Student: How should a helical binder cover a site that mixes acidic side chains with nonpolar patches? Burying charge costs hydration, yet the nonpolar parts need close packing. The target is a UspA domain-containing protein from Halobacteria.

Target sequence: MPRALVAIEDTDRDRDVLQRARTFAIGADIDLVVVALATPDEYEEVERTLDEIGRAEHTSYDEDAILEGLFGDVDDLAHEVLGDAVDYELRPVVADTSNQATSIVDIAQNTDCDHVFLAGVRRSPTKKAIFGDRAQQVILEFEGYVTVSMGR

Starting minibinder: SDEDEEEIRRLKRRLEELFKEFKELMEELKKEGDDDGEIKKEIRKVLREIFRTQKRLKRAIRRRRERKEEEENQ

The predicted pose of the binder on its target:
């Protein structure tokens, strides 16, 4: 059975797309791949904060602590929304915004997904990527169905 | 925009409040100990909110920058 992928960057804005993916997965009786997105500079900020705390406490924090700090909110959201209703796996991705679409497509292919859910961004009508660069790149590169949430 | 500036101010205030709460919990831990692990649980919750708020603030600042650049290019 193919799976579906849902990309989550902002837990406040992307709750709706996660809920839509849940409804789809229940109806299709499939599992989800939840891709959690952040950038290297966001990773570095969590790392710096943990370094400061570690110096005050004479301890050190490893990459697992940094990733928990960076993606704990997405992990909590996925557990809250999907919990016992849908089986899922969480895939953390730390990549520049320009590379995140490629990571989404690669993970979808490697995890046998035929559908990608993600948020778009409304842009000026004079722009080529009126749904946002990430959503447009996924639409152009992914061989399957793409659902883009445009917000209200 | 004024909405961007208000969001950024709100997130900065929230972050200041969270670091104050973190400091108070660390002082409580040193003074009273933590037989049940309740103080450590609360510290972990506050740290999660700190990191979430830092991420939201950084993203709000990035959105403001992108909107200003779009306005200048039109």
């Amino acid at each position: 059975m193919p799976r579906a992928l849902v990309a989550i960057e902002d837990t406040d804005r992307d709750r709706d797309v996660l809920q839509r993916a849940r409804t789809f997965a229940i109806g299709a009786d499939i599992d989800l791949v939840v891709v959690a997105l952040a950038t290297p500079d966001e990773y570095e900020e969590v790392e710096r904060t943990l370094d400061e705390i570690g110096r005050a406490e004479h301890t050190s924090y490893d990459e697992d602590a940094i990733l928990e700090g960076l993606f704990g909110d997405v992990d909590d959201l996925a557990h809250e929304v999907l919990g016992d209703a849908v089986d899922y796996e969480l895939r953390p991705v730390v990549a520049d915004t320009s590379n995140q679409a490629t990571s989404i497509v690669d993970i979808a292919q490697n995890t046998d997904c035929d559908h990608v859910f993600l948020a778009g961004v409304r842009r000026s009508p004079t722009k080529k990527a009126i749904f946002g660069d990430r959503a447009q790149q996924v639409i152009l590169e992914f061989e399957g169905y793409v659902t883009v949430s445009m917000g209200r | 925009s004024d909405e961007d500036e208000e969001e950024i101010r709100r997130l900065k205030r929230r972050l200041e409040e969270l670091f104050k709460e973190f400091k108070e919990l660390m002082e409580e831990l040193k003074k009273e100990g933590d037989d049940d692990g309740e103080i450590k649980k609360e510290i972990r919750k506050v740290l999660r909110e700190i990191f979430r708020t830092q991420k939201r603030l950084k993203r709000a600042i990035r959105r403001r920058r992108e909107r200003k650049e779009e306005e200048e290019n039109q």

Tutor: The binder approaches mainly through its second helix, with help from its first. The structures and effects we discuss are all computed, and none has been confirmed by experiment.

Student: Binder Asp34 sits in a loop, with no steady target contact. Does Asp34→Arg compromise binding relative to the starting design?

Tutor: No, it's a predicted improvement, and becomes the running best. Arg34 makes no steady contact either, so contacts don't explain the gain. Added positive charge may suit the acidic target at a distance.

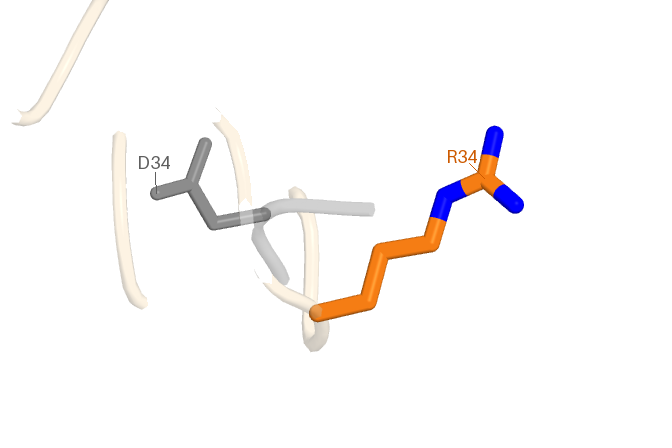
Asp34→Arg has no target residue near enough to draw; close-ups show old side chains gray, new ones orange and target residues blue. These views use one predicted model apiece and draw its polar contacts as dashes; the text goes by what most predictions agree on, which may be fewer bonds.

Student: Met26, in the first helix, packs against target Glu57. Suppose Met26→Arg were introduced. What would happen to binding?

Tutor: It would likely improve, so this carries forward. Arg26 keeps the packing and adds a salt bridge to Glu57, which probably accounts for the gain.

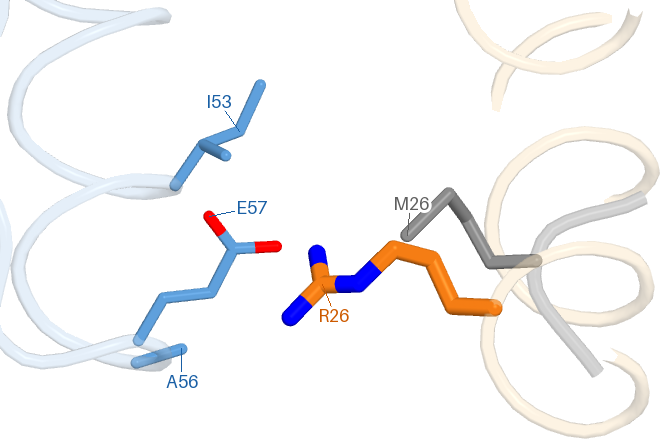
Met26→Arg beside target Ile53, Ala56 and Glu57.

Student: Gln54, in the second helix, rests on target Glu45 and hydrogen-bonds to Thr49. I'm deciding whether to order Gln54→Asn. Does it bind better or worse than the running best?

Tutor: Far worse, by prediction. No reliable binding arrangement emerges. Asparagine keeps the amide but is one carbon shorter, perhaps too short to reach Thr49.

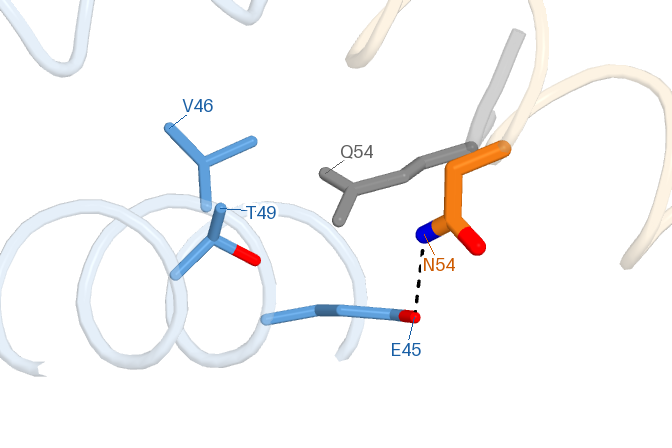
Gln54→Asn beside target Glu45, Val46 and Thr49.

Student: Arg59, further along, hydrogen-bonds to the target backbone at Glu9 and Leu37 and forms a salt bridge with Glu42. Does Arg59→His compromise binding?

Tutor: Yes, severely, in the prediction. His59 merely rests against target Glu9 and Asp10, and the binder shifts, losing its Arg52 bridge to target Asp12. Histidine probably lacks the reach and charge to hold that network.

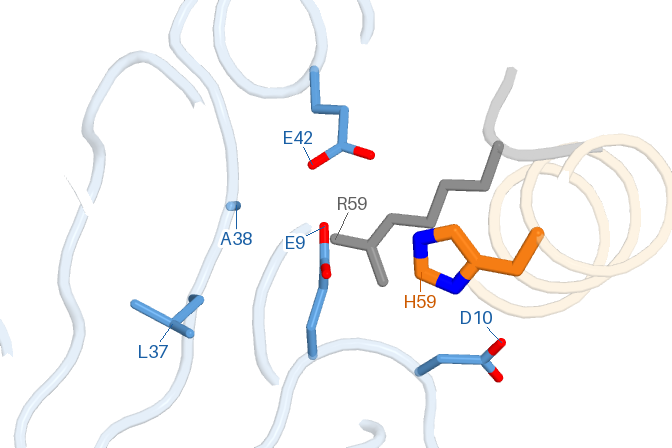
Arg59→His beside target Glu9, Asp10, Leu37 and Glu42.

Student: Suppose Arg59→Gln, at that same position, came with Arg63→Lys. Arg63 lies near the like charge of target Arg13. What would happen?

Tutor: Binding would probably weaken sharply, and the complex's geometry becomes uncertain. Losing Arg59 is the likelier cause, given the histidine result, though the pair doesn't separate the two.

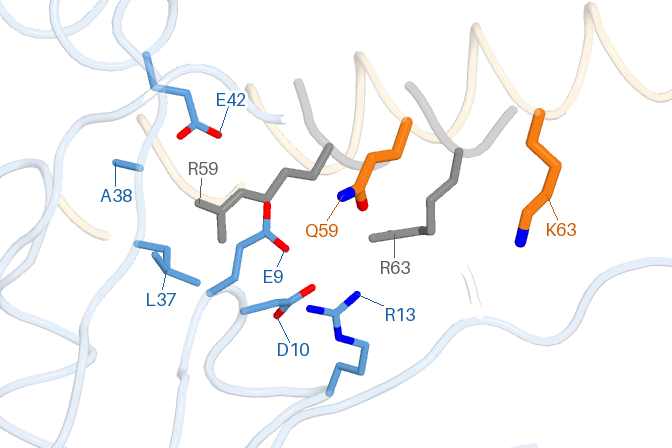
Arg59→Gln and Arg63→Lys with target Glu9, Arg13, Leu37 and Glu42.

Student: Arg62 also forms a salt bridge with target Glu42. Would an Arg62→Asn candidate bind better or worse?

Tutor: Worse; predicted binding drops. Asn62 holds no steady contact, and binder Arg59 stops packing against Glu42. A short, neutral side chain presumably can't replace the charge pairing.

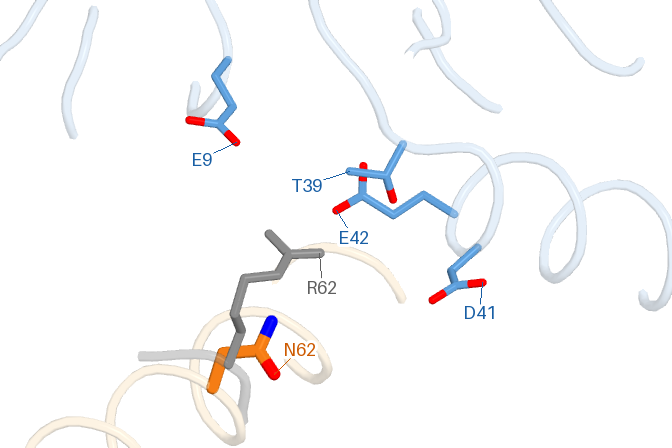
Arg62→Asn beside target Glu9, Asp41 and Glu42.

Student: In the second helix, Leu47 touches target Ile53, while binder Arg48 lies on target Gly72 and pairs with Asp76. Does Leu47→Met with Arg48→Glu compromise binding?

Tutor: Yes, heavily, as modelled, leaving no dependable placement of the binder. Glu48 may be repelled by target Asp76 and Glu68, but Met47 could also disturb the packing.

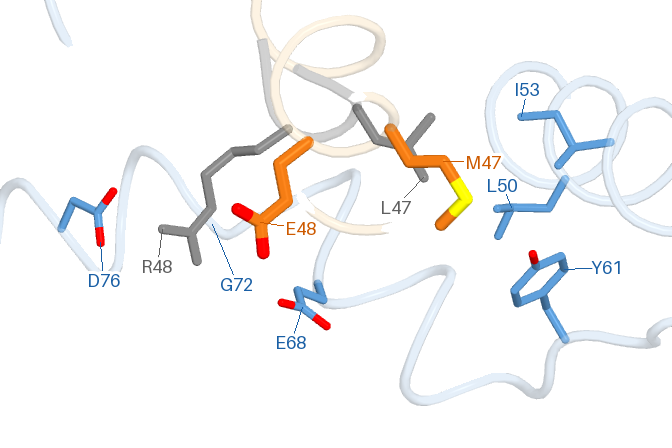
Leu47→Met and Arg48→Glu with target Ile53, Glu68, Gly72 and Asp76.

Student: Lys23, in the first helix, has no steady target partner. Suppose we introduce Lys23→Tyr?

Tutor: Binding would likely improve, making this the running best. Tyr23 only brushes target Glu52 and Ile53, but binder Arg26 gains a hydrogen bond to the Ile53 backbone. The ring may help by positioning its neighbor.

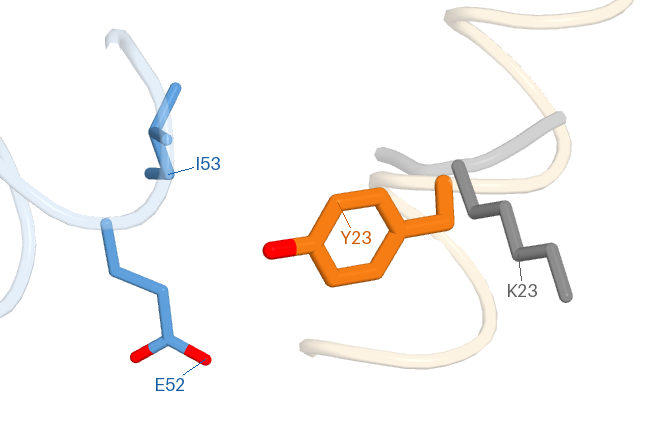
Lys23→Tyr beside target Glu52 and Ile53.

Student: Phe51, midway along the second helix, nestles among target Val46, Thr49, Leu50 and Gly69. Is Phe51→Tyr better or worse than the running best?

Tutor: Much worse, computationally, with no convincing bound structure. The added hydroxyl probably finds neither room nor a good partner in this largely nonpolar patch.

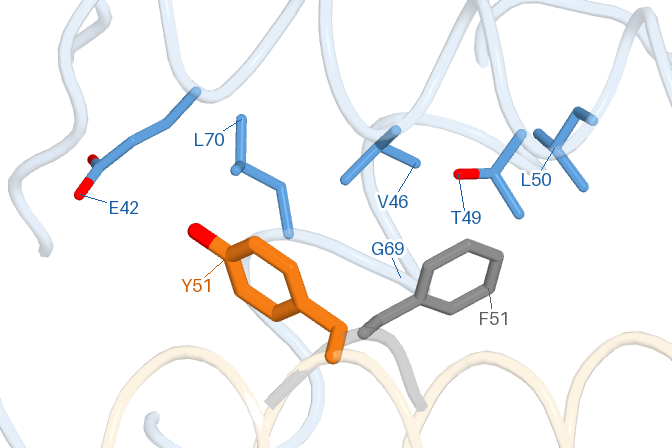
Phe51→Tyr among target Val46, Thr49, Leu50 and Gly69.

Student: Gln54 still contacts target Glu45 and Thr49, while Arg64 has no steady partner. Does Gln54→Leu with Arg64→Lys compromise binding?

Tutor: Yes, predicted binding falls steeply, and the docking is uncertain. Leucine's side chain cannot hydrogen-bond to Thr49, a plausible cause, although Lys64 isn't ruled out.

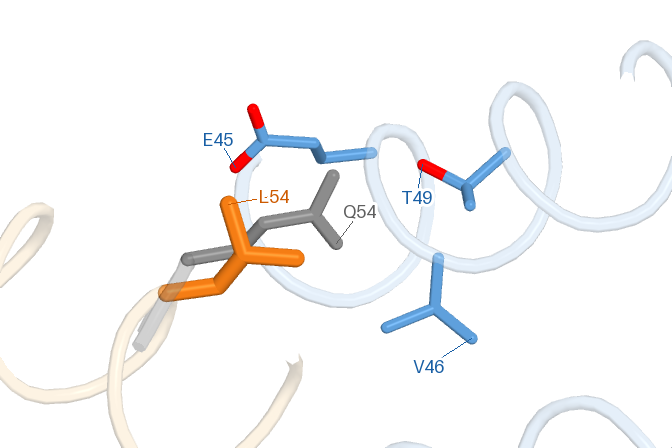
Gln54→Leu, overlaid on the earlier design's pose, beside target Glu45, Val46 and Thr49.

Student: Binder Arg48 pairs with target Asp76. Lys58 lies against target Asp41, Glu42 and Glu45, close to the target's own Arg48. Suppose Arg48→Met and Lys58→Leu came together?

Tutor: Binding would likely improve, and both carry forward. Met48 packs on target Gly72, and Leu58 on Glu42 and Glu45. Nonpolar packing and relief from like-charge repulsion may outweigh the lost salt bridge, but neither substitution can claim the credit alone.

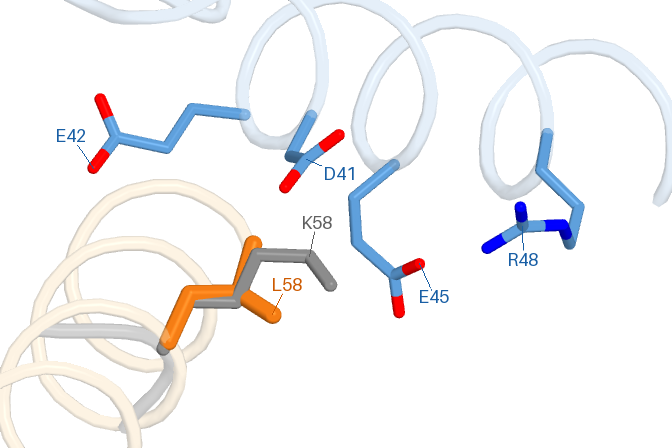
Lys58→Leu beside target Asp41, Glu42, Glu45 and Arg48.

Student: Glu5, early in the first helix, makes no lasting target contact. Is Glu5→Thr better or worse?

Tutor: Neither; predicted binding is about the same, so Glu5 stays. Thr5 is also out of contact. Evidently, removing an acid doesn't help everywhere.

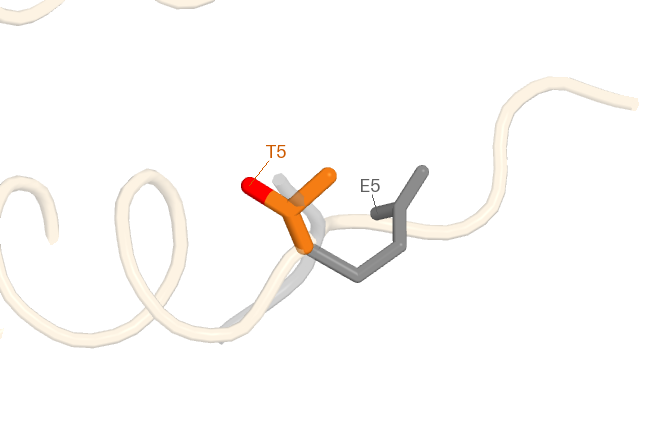
Glu5→Thr, with no target residue near enough to draw.

Student: Tyr23 grazes target Ile53, and Gln54 retains its Glu45 and Thr49 contacts. Does Tyr23→Trp with Gln54→Trp compromise binding?

Tutor: Yes, the prediction is weaker. Trp23 packs against target Ile53 and Ala56, and Trp54 keeps both the Glu45 packing and the Thr49 hydrogen bond. However, binder Arg26 loses its bond to the Ile53 backbone. Extra bulk at either position might be responsible.

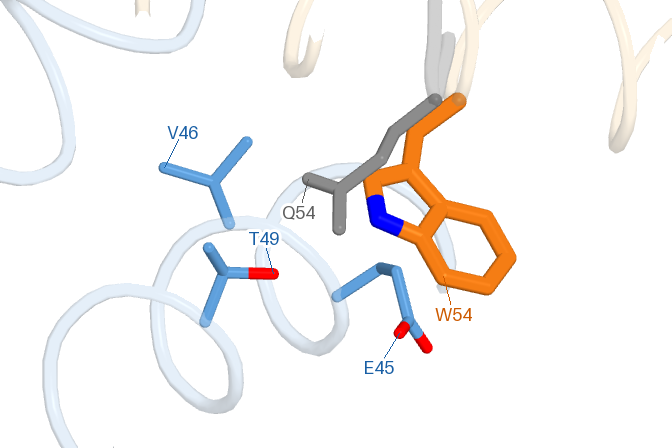
Gln54→Trp beside target Glu45, Val46 and Thr49.

Student: Arg59 holds target Glu9, Leu37 and Glu42. Binder Glu70, late in the second helix, pairs with target Arg123 and touches Lys127. Suppose we combine Arg59→Met and Glu70→Leu?

Tutor: Binding would probably weaken greatly. Met59 just packs on target Glu9 and Asp10, Leu70 keeps only the Lys127 contact, and binder Lys55 loses its hydrogen bond to the backbone of target Leu70. Either substitution may contribute, but the drop fits the other Arg59 replacements.

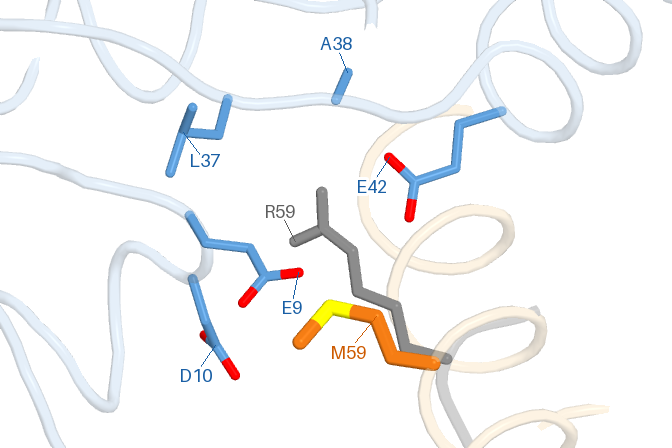
Arg59→Met beside target Glu9, Asp10, Leu37 and Glu42.

Student: Arg52, in the second helix, forms a salt bridge with target Asp12. Would Arg52→Lys bind better or worse?

Tutor: About the same, by prediction, so Arg52 stays. Lys52 preserves the bridge, suggesting either positive group serves. Elsewhere, binder Arg56 gains a bridge to target Asp10, while binder Glu70 loses its bridge to Arg123.

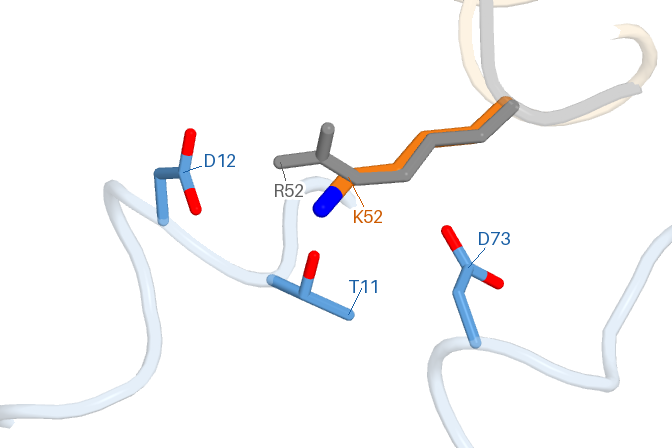
Arg52→Lys beside target Thr11, Asp12 and Asp73.

Student: In the first helix, Phe19 rests on target Thr49 and Phe22 on Ile53. Does Phe19→Leu with Phe22→Tyr compromise binding?

Tutor: Yes, it's predicted to weaken. Leu19 loses steady contact, Tyr22 stays on Ile53, and binder Arg26 packs on target Glu57 but gives up its Ile53 backbone bond. Looser packing may be the cause, though the two effects can't be separated.

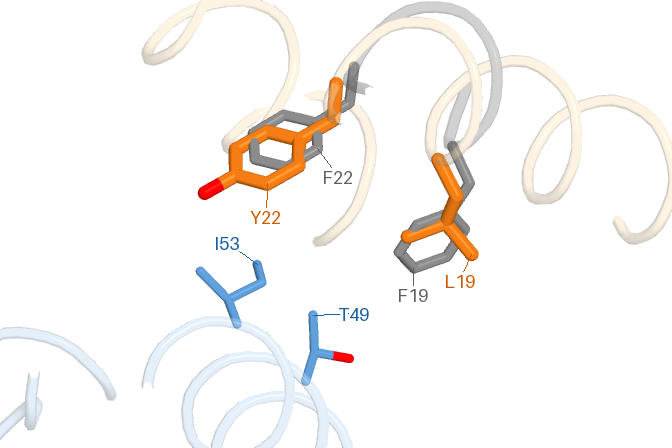
Phe19→Leu and Phe22→Tyr beside target Thr49 and Ile53.

Student: Which candidate is best overall?

Tutor: The one carrying Lys23→Tyr, Met26→Arg, Asp34→Arg, Arg48→Met and Lys58→Leu. It is predicted to bind far better than the start, with a confidently modelled interface.

Final sequence: SDEDEEEIRRLKRRLEELFKEFYELREELKKEGRDDGEIKKEIRKVLMEIFRTQKRLLRAIRRRRERKEEEENQ

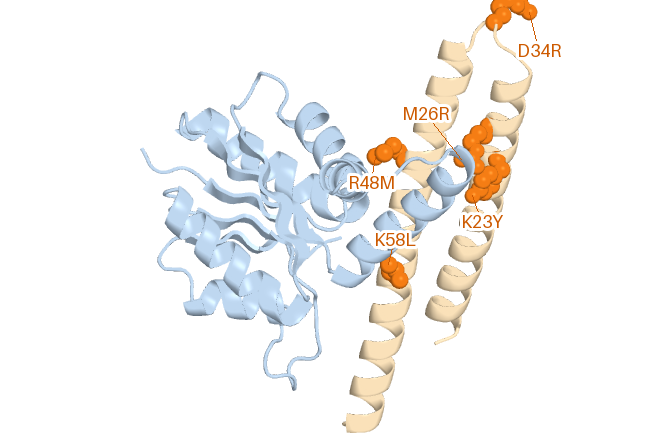
The final complex, with the target pale blue, the binder pale orange and side chains that differ from the start as orange spheres.

Student: So what does this target want from a binder?

Tutor: The predictions favor a nonpolar center with well-placed polar groups around it. Binder Phe51 fills the target's Val46 and Leu50 patch, Phe19 and Phe22 cover Thr49 and Ile53, and Gln54 offers the reach to hydrogen-bond with Thr49. Binder Met48 and Leu58 are favored as a pair, and Tyr23 helps at the edge.

Long, positive side chains suit the surrounding acids: binder Arg59 for the target's Glu9 and Leu37 backbone and Glu42, Arg62 for Glu42, Arg26 for Glu57, and arginine or lysine at 52 for Asp12. Arg34 helps without steady contact.

The predictions argue against replacing binder Arg59, shortening Gln54 or Arg62, or adding a hydroxyl at 51. Less certainly, since these came in pairs, they disfavor an acid at 48, leucine at 19 or 54, and tryptophans at 23 and 54.